# Side-chain swaps in a minibinder against a DUF488 protein

The surface covered by the binder is a largely helical face of a DUF488 domain-containing protein from Flavobacteriales, where nonpolar side chains lie among polar and acidic ones. The binder has 89 residues and meets this face through its first helix, its third helix and a loop. All structures and changes in binding described here come from computation, not from measurement.

Target sequence: MKINLKRIYQAKENSDGFRILVDKIYPRGIKKENLDVDLWDKEIAPSDTLRKAFHASDDFETFKTSYWEELSGNPHTADFLQLLQGKEVITLLTASKDVNHCQLPILQEFIEASISKEPS

Starting binder: MKNYSEEEEERIRKERERRRIARNIRHLQRAFLRPIYERGLKAAKKMGGEARKELEKLAKIIYQSINKPLGEEARKAIRKLLKLIRKHQ

Folding the sequences together gives this model.
């Protein structure tokens, strides 16, 4: 499985595969009819409390730790991961300006750890 | 007839897969929480007074959550414990 990280405001590409928006808040400036995603999964996104705490502190290590515990404790997580089974390419999307300083790389690592337990 | 059998086999396969994924998630939770709770206890031994009591309380909450879904209390405890440890590094 290949996992891409993109902003929701970037143009959709055929190479994106299955497109998932992972934000609690609907992206500004995009009408519902123009939201070009295969899934908007609000339940897998970081809680509002965690998002606000990270915005205030800019402490990525605490954010990563806290987001992992939210993911592992969320009963929806198993259903989310099951949906990803068999997909060759997925693209995780966010409205955040920096896709490498947000929940996306953390969620990517969690997906990879959760789906594959066997050494390559 | 074969279609019913194939649908039932796929349903069973999907349920086994979901249970396997759920077990992996619980294993990851335990592997993730155990070092945090142990760091809390280790750090508490280097502290005194109210700071030690607070760390031990937070570590206990985390330990009690190690084999069950994380509630909001446990999530807050994890965040507070890590913040407190980093302040005293």
């Amino acid at each position: 499985m290949k996992i891409n990280l993109k902003r929701i405001y970037q143009a959709k590409e055929n190479s994106d595969g299955f497109r998932i928006l992972v934000d609690k808040i609907y992206p500004r400036g995009i009408k519902k009819e123009n939201l070009d995603v295969d899934l908007w999964d609000k339940e897998i996104a970081p809680s509002d409390t965690l998002r606000k705490a990270f915005h205030a502190s800019d402490d990525f290590e605490t954010f990563k730790t806290s987001y992992w515990e939210e993911l592992s404790g969320n009963p929806h997580t198993a259903d989310f991961l099951q949906l990803l089974q068999g997909k060759e390419v997925i693209t995780l999307l966010t409205a955040s300006k920096d896709v490498n300083h947000c929940q996306l790389p953390i969620l990517q690592e969690f997906i990879e750890a959760s789906i594959s337990k066997e050494p390559s | 007839m074969k279609n019913y059998s194939e649908e039932e086999e796929e349903r069973i396969r999907k349920e086994r897969e979901r249970r396997r994924i759920a077990r992996n998630i619980r294993h990851l939770q335990r592997a993730f929480l155990r070092p945090i709770y142990e760091r809390g206890l280790k750090a508490a031994k280097k502290m005194g007074g109210e700071a030690r009591k607070e760390l031990e309380k937070l570590a206990k909450i985390i330990y009690q959550s190690i084999n069950k879904p994380l509630g909001e209390e446990a999530r807050k405890a994890i965040r507070k414990l890590l913040k407190l440890i980093r302040k005293h590094q």

Each variant carries one or two swaps in the binder and is compared with the template, the best design up to that point.

## 1. R18L + I78V

With R18L + I78V, the design is expected to be a weaker binder. In the template, R18 of helix 1 forms a salt bridge with target D79, and I78 of helix 3 packs against target E69. Leucine cannot pair with a carboxylate, and valine has less reach. The variant has no reliable modelled placement, and either swap could be responsible.

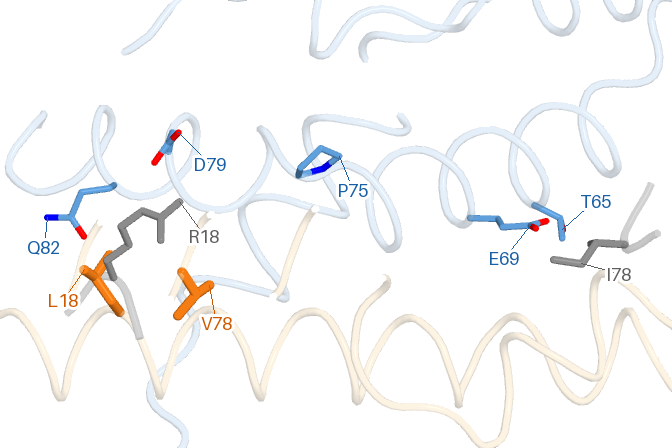
R18L + I78V near target T65, E69 and D79, with old side chains in gray, new ones in orange and target residues in blue. Only one of the repeated predictions is pictured each time, with dashes for its possible hydrogen bonds; the description keeps to bonds found in a majority of the models.

## 2. I78V

I78V alone is also expected to give a weaker binder. Its position on the target is again uncertain, but one carbon fewer may loosen the packing against target E69. Since this swap is enough to cause a decline, the previous variant says little about binder R18.

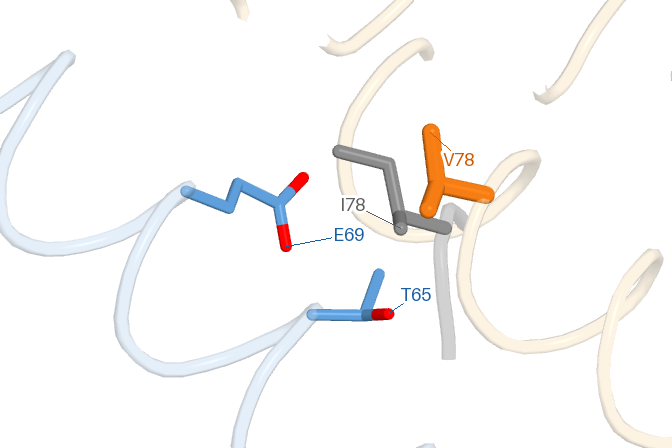
I78V beside target T65 and E69.

## 3. E17R

A weaker binder is expected from E17R. The helix 1 glutamate rests against target Q85, whereas the arginine variant cannot be placed with confidence. The longer, positive side chain may suit this spot poorly.

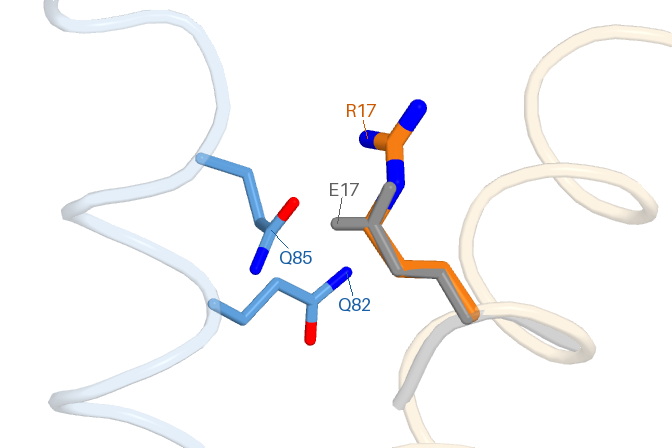
E17R beside target Q82 and Q85.

## 4. E17Q + Q29H

The E17Q + Q29H variant is expected to be a stronger binder. Both helix 1 positions keep their partners, Q17 against target Q85 and H29 against target S72. Elsewhere, binder L28 gains target K117 and binder R79 gains target T62, while binder F32 loses target E69. Removing a negative charge near an acidic surface may help, as may the histidine ring, but the effects cannot be separated. Both swaps enter the template.

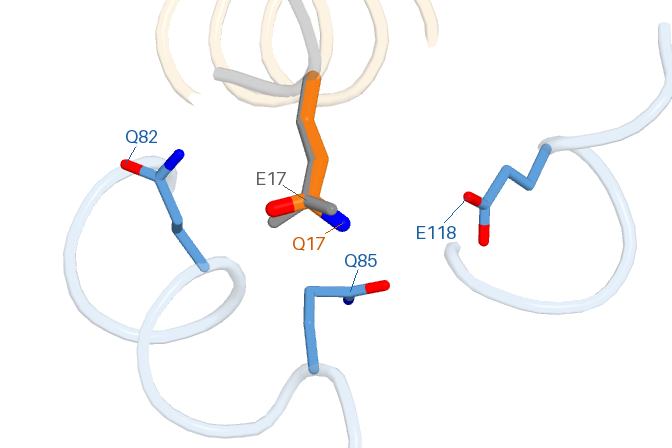
E17Q with target Q82, Q85 and E118.

## 5. I21L

I21L is expected to make a much weaker binder. The helix 1 isoleucine nestles among target A78, L81, Q82 and Q85, and with leucine no dependable complex emerges. The two side chains match in size and differ in branching, which suggests that shape matters here as well as hydrophobicity.

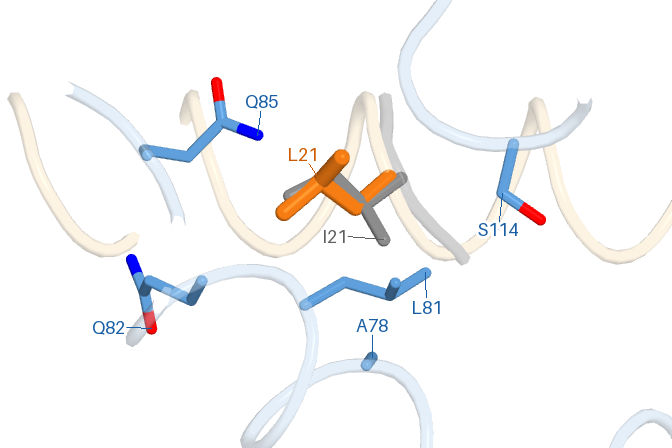
I21L among target A78, L81, Q82 and Q85.

## 6. I21Y + R79F

For I21Y + R79F, the expectation is a far weaker binder. The template's I21 occupies the site around target A78 and L81, and its R79, on helix 3, lies against target T62. The new contacts cannot be established. A bulky tyrosine plausibly misfits a site that disfavors even leucine, although R79F may contribute.

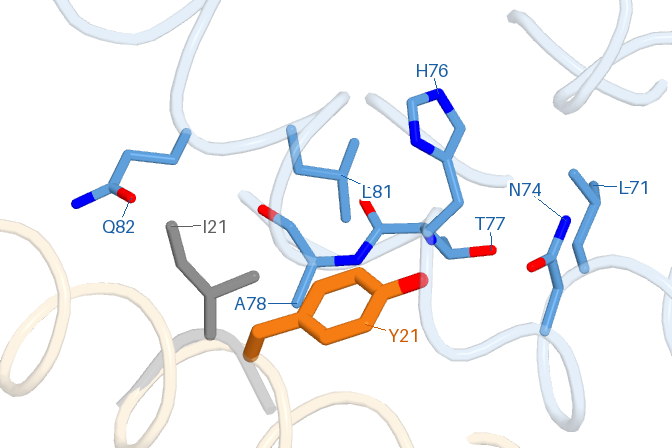
I21Y, with the variant laid onto the earlier design's pose, near target T77, A78, L81 and Q82.

## 7. L70G

L70G yields what is expected to be a much stronger binder. The loop leucine packs against target E69, whereas the glycine makes a backbone hydrogen bond to it. Binder H29 also hydrogen-bonds to that glutamate, binder P69 settles on target S72, and binder N24 bonds to the backbone of target S114, though binder I78 loses target E69. Glycine's small size and flexibility probably let the loop approach more closely. The template now includes G70.

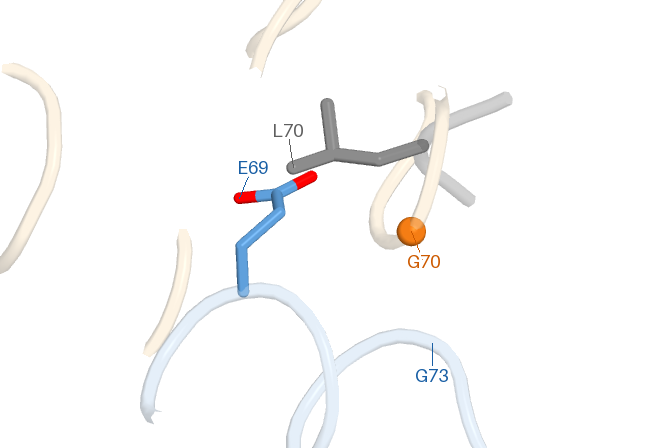
L70G near target E69 and G73.

## 8. L33D + I78N

Together, L33D + I78N are expected to produce a much weaker binder. In the template, L33 of helix 1 only grazes target E69, and I78 lies against target T65. The variant's placement is unresolved. Aspartate may repel the target glutamate, and asparagine gives up nonpolar bulk at a position already sensitive to valine.

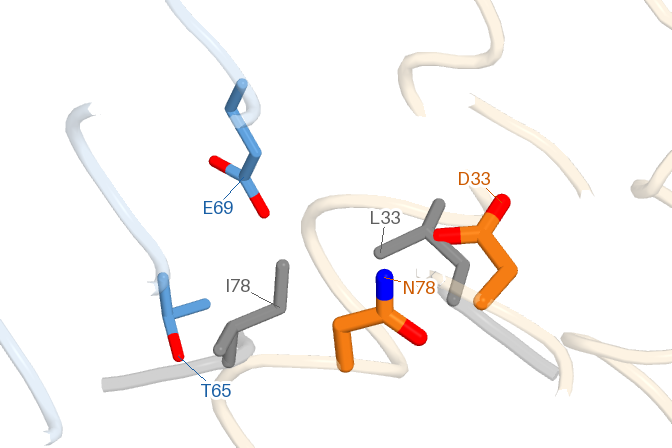
L33D + I78N near target T65 and E69.

## 9. F32M

With F32M, the design is expected to bind about as well as before. The helix 1 phenylalanine covers target T65 and W68; methionine keeps both and also reaches target E69. A flexible nonpolar chain apparently serves as well as a ring. The template retains F32.

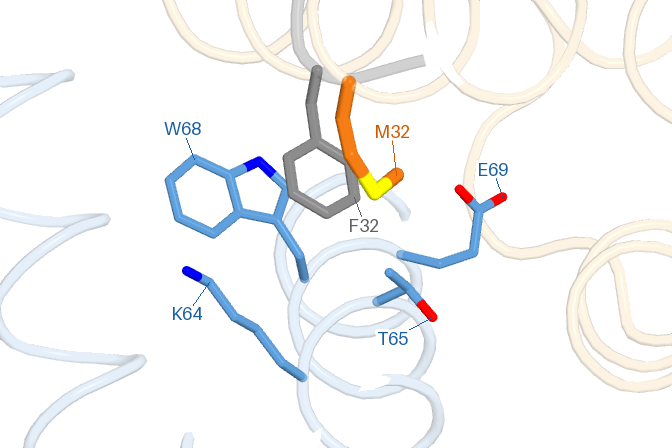
F32M with target K64, T65, W68 and E69.

## 10. L28W + R79L

The pair L28W + R79L is expected to give a weaker binder. On helix 1, L28 packs against target A113 and S114, while W28 keeps only A113 and hydrogen-bonds to its backbone. Binder L79 touches target T62, as the arginine does. Binder L82 loses target E61, and gains elsewhere, including a hydrogen bond from binder R86 to target T62, do not compensate. The indole may be too bulky, but neither swap is isolated.

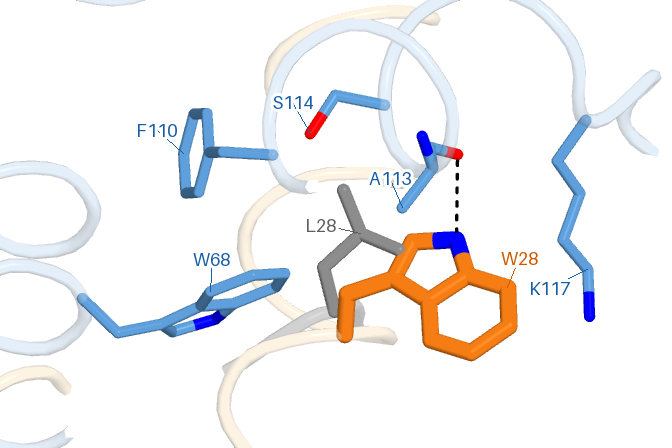
L28W near target F110, A113, S114 and K117.

## 11. L28H + P69Q

A much weaker binder is expected from L28H + P69Q. Like tryptophan, binder H28 bonds to the backbone of target A113 and loses target S114. In the loop, Q69 keeps proline's contact with target S72 and adds a hydrogen bond to its backbone. However, the bond from binder G70 to target E69 disappears, as does the packing of binder L82 on target E61. Removing proline may unsettle the loop, though the histidine could share the cost.

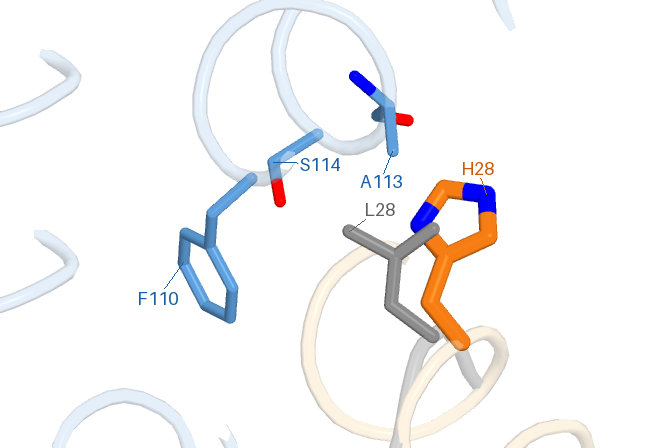
L28H near target F110, A113 and S114.

## 12. P69L

On its own, P69L is expected to make the design a weaker binder. Proline sits against target S72, whereas leucine merely brushes target S72 and G73. This fits the idea that the rigid ring holds the loop in a useful shape.

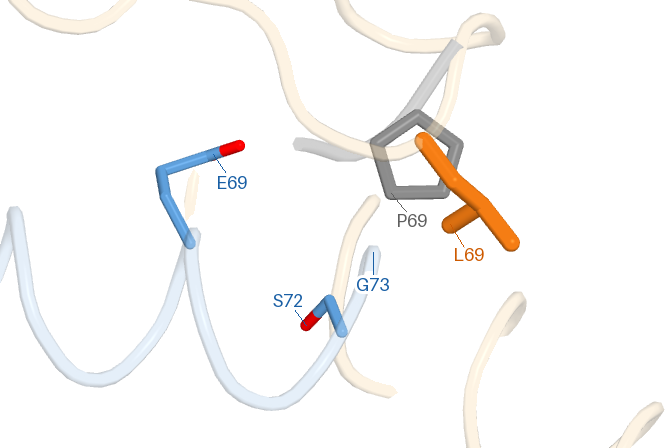
P69L near target E69, S72 and G73.

## 13. I36L

I36L leaves expected binding essentially unchanged. The helix 1 isoleucine touches target T65, while leucine makes no lasting target contact, and binder L82 picks up target T62. The lost contact seems to be minor or offset. The template keeps I36.

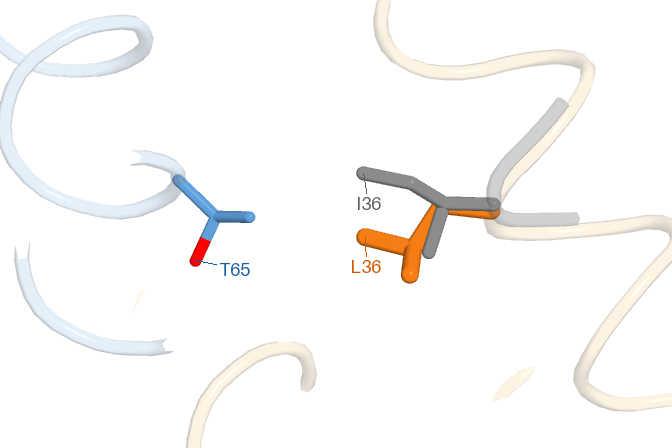
I36L beside target T65.

## 14. A22V + F32Y

The A22V + F32Y variant is expected to be neither a stronger nor a weaker binder. At position 22 of helix 1, valine skims target A78 just as alanine does. Binder Y32 preserves the ring's packing on target T65 and W68, with no hydrogen bond to the target from its hydroxyl. Neither swap is carried forward.

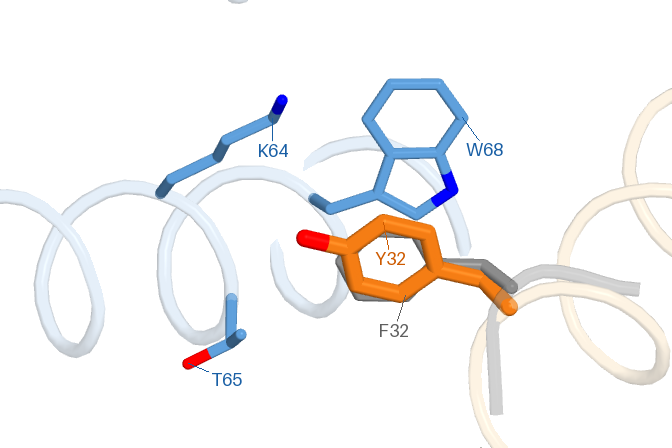
F32Y with target K64, T65 and W68.

## 15. L28A + E38K

With L28A + E38K, a stronger binder is expected. Binder A28 retains target A113 but gives up S114, against which binder N24 now packs, and binder I78 regains target E69. Position 38 of helix 1 has no persistent target contact as either glutamate or lysine. The smaller alanine may let the helix settle, or the added positive charge may favor the acidic target from a distance. Both swaps join the template.

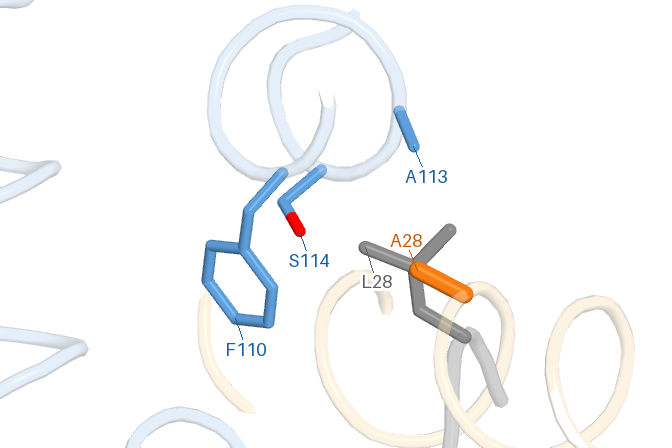
L28A near target F110, A113 and S114.

## 16. F32E + G70D

F32E + G70D is expected to result in a weaker binder. Binder F32 spans target K64, T65 and W68, whereas E32 hydrogen-bonds to T65, touches W68 and loses K64. Binder D70 keeps the backbone bond to target E69. Binder A28 shifts from target A113 to W68, binder R18 loses its bond to the backbone of target P75, and binder I78 leaves target E69. Lost nonpolar cover and repulsion from the target's acidic residues are both plausible causes.

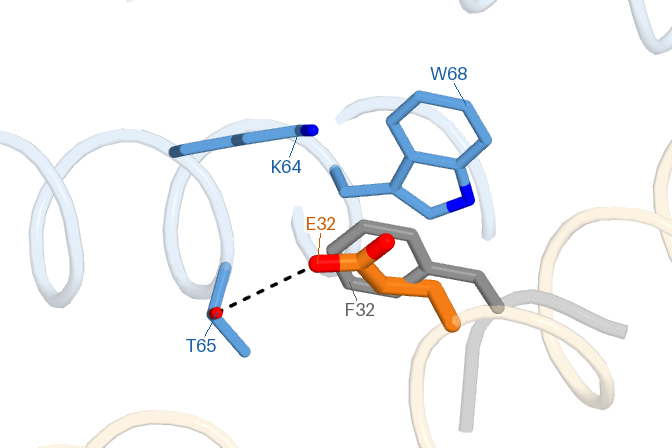
F32E with target K64, T65 and W68.

## What the target asks of a binder

The best design is variant 15, which carries E17Q, L28A, Q29H, E38K and L70G. It is expected to be a much stronger binder than the starting design, and its interface is modelled with confidence.

Final binder: MKNYSEEEEERIRKERQRRRIARNIRHAHRAFLRPIYKRGLKAAKKMGGEARKELEKLAKIIYQSINKPGGEEARKAIRKLLKLIRKHQ

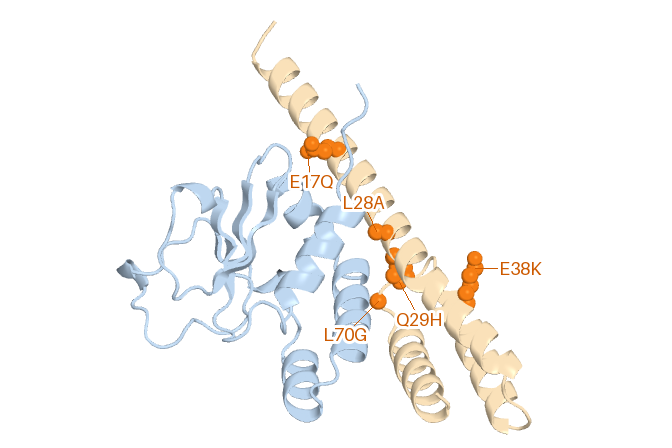
The final complex, with the target in pale blue, the binder in pale orange and side chains that differ from the start as orange spheres.

The predictions favor a nonpolar stripe along binder helix 1. Isoleucine is preferred at position 21, against target A78 and L81, with the untested I25 packing alongside. Position 32, over target W68, accepts phenylalanine, methionine or tyrosine. Alanine at 28 fares better than large rings, and glutamine at 17 and histidine at 29 accompany a gain, although each was tested only in a pair.

In the binder's loop, the predictions favor proline at 69 and glycine at 70, whose backbone bonds to target E69. Helix 3 prefers isoleucine at 78, against target T65 and E69. Around this packing, binder R18, R39, R75 and R86 form modelled salt bridges with target D79, E61, E70 and D59, though their individual contributions remain unknown.

The predictions argue against reshaping binder I21, shortening I78, replacing P69 or placing arginine at 17. More tentatively, they disfavor bulky rings at 28 and new negative charges facing target T65 and E69.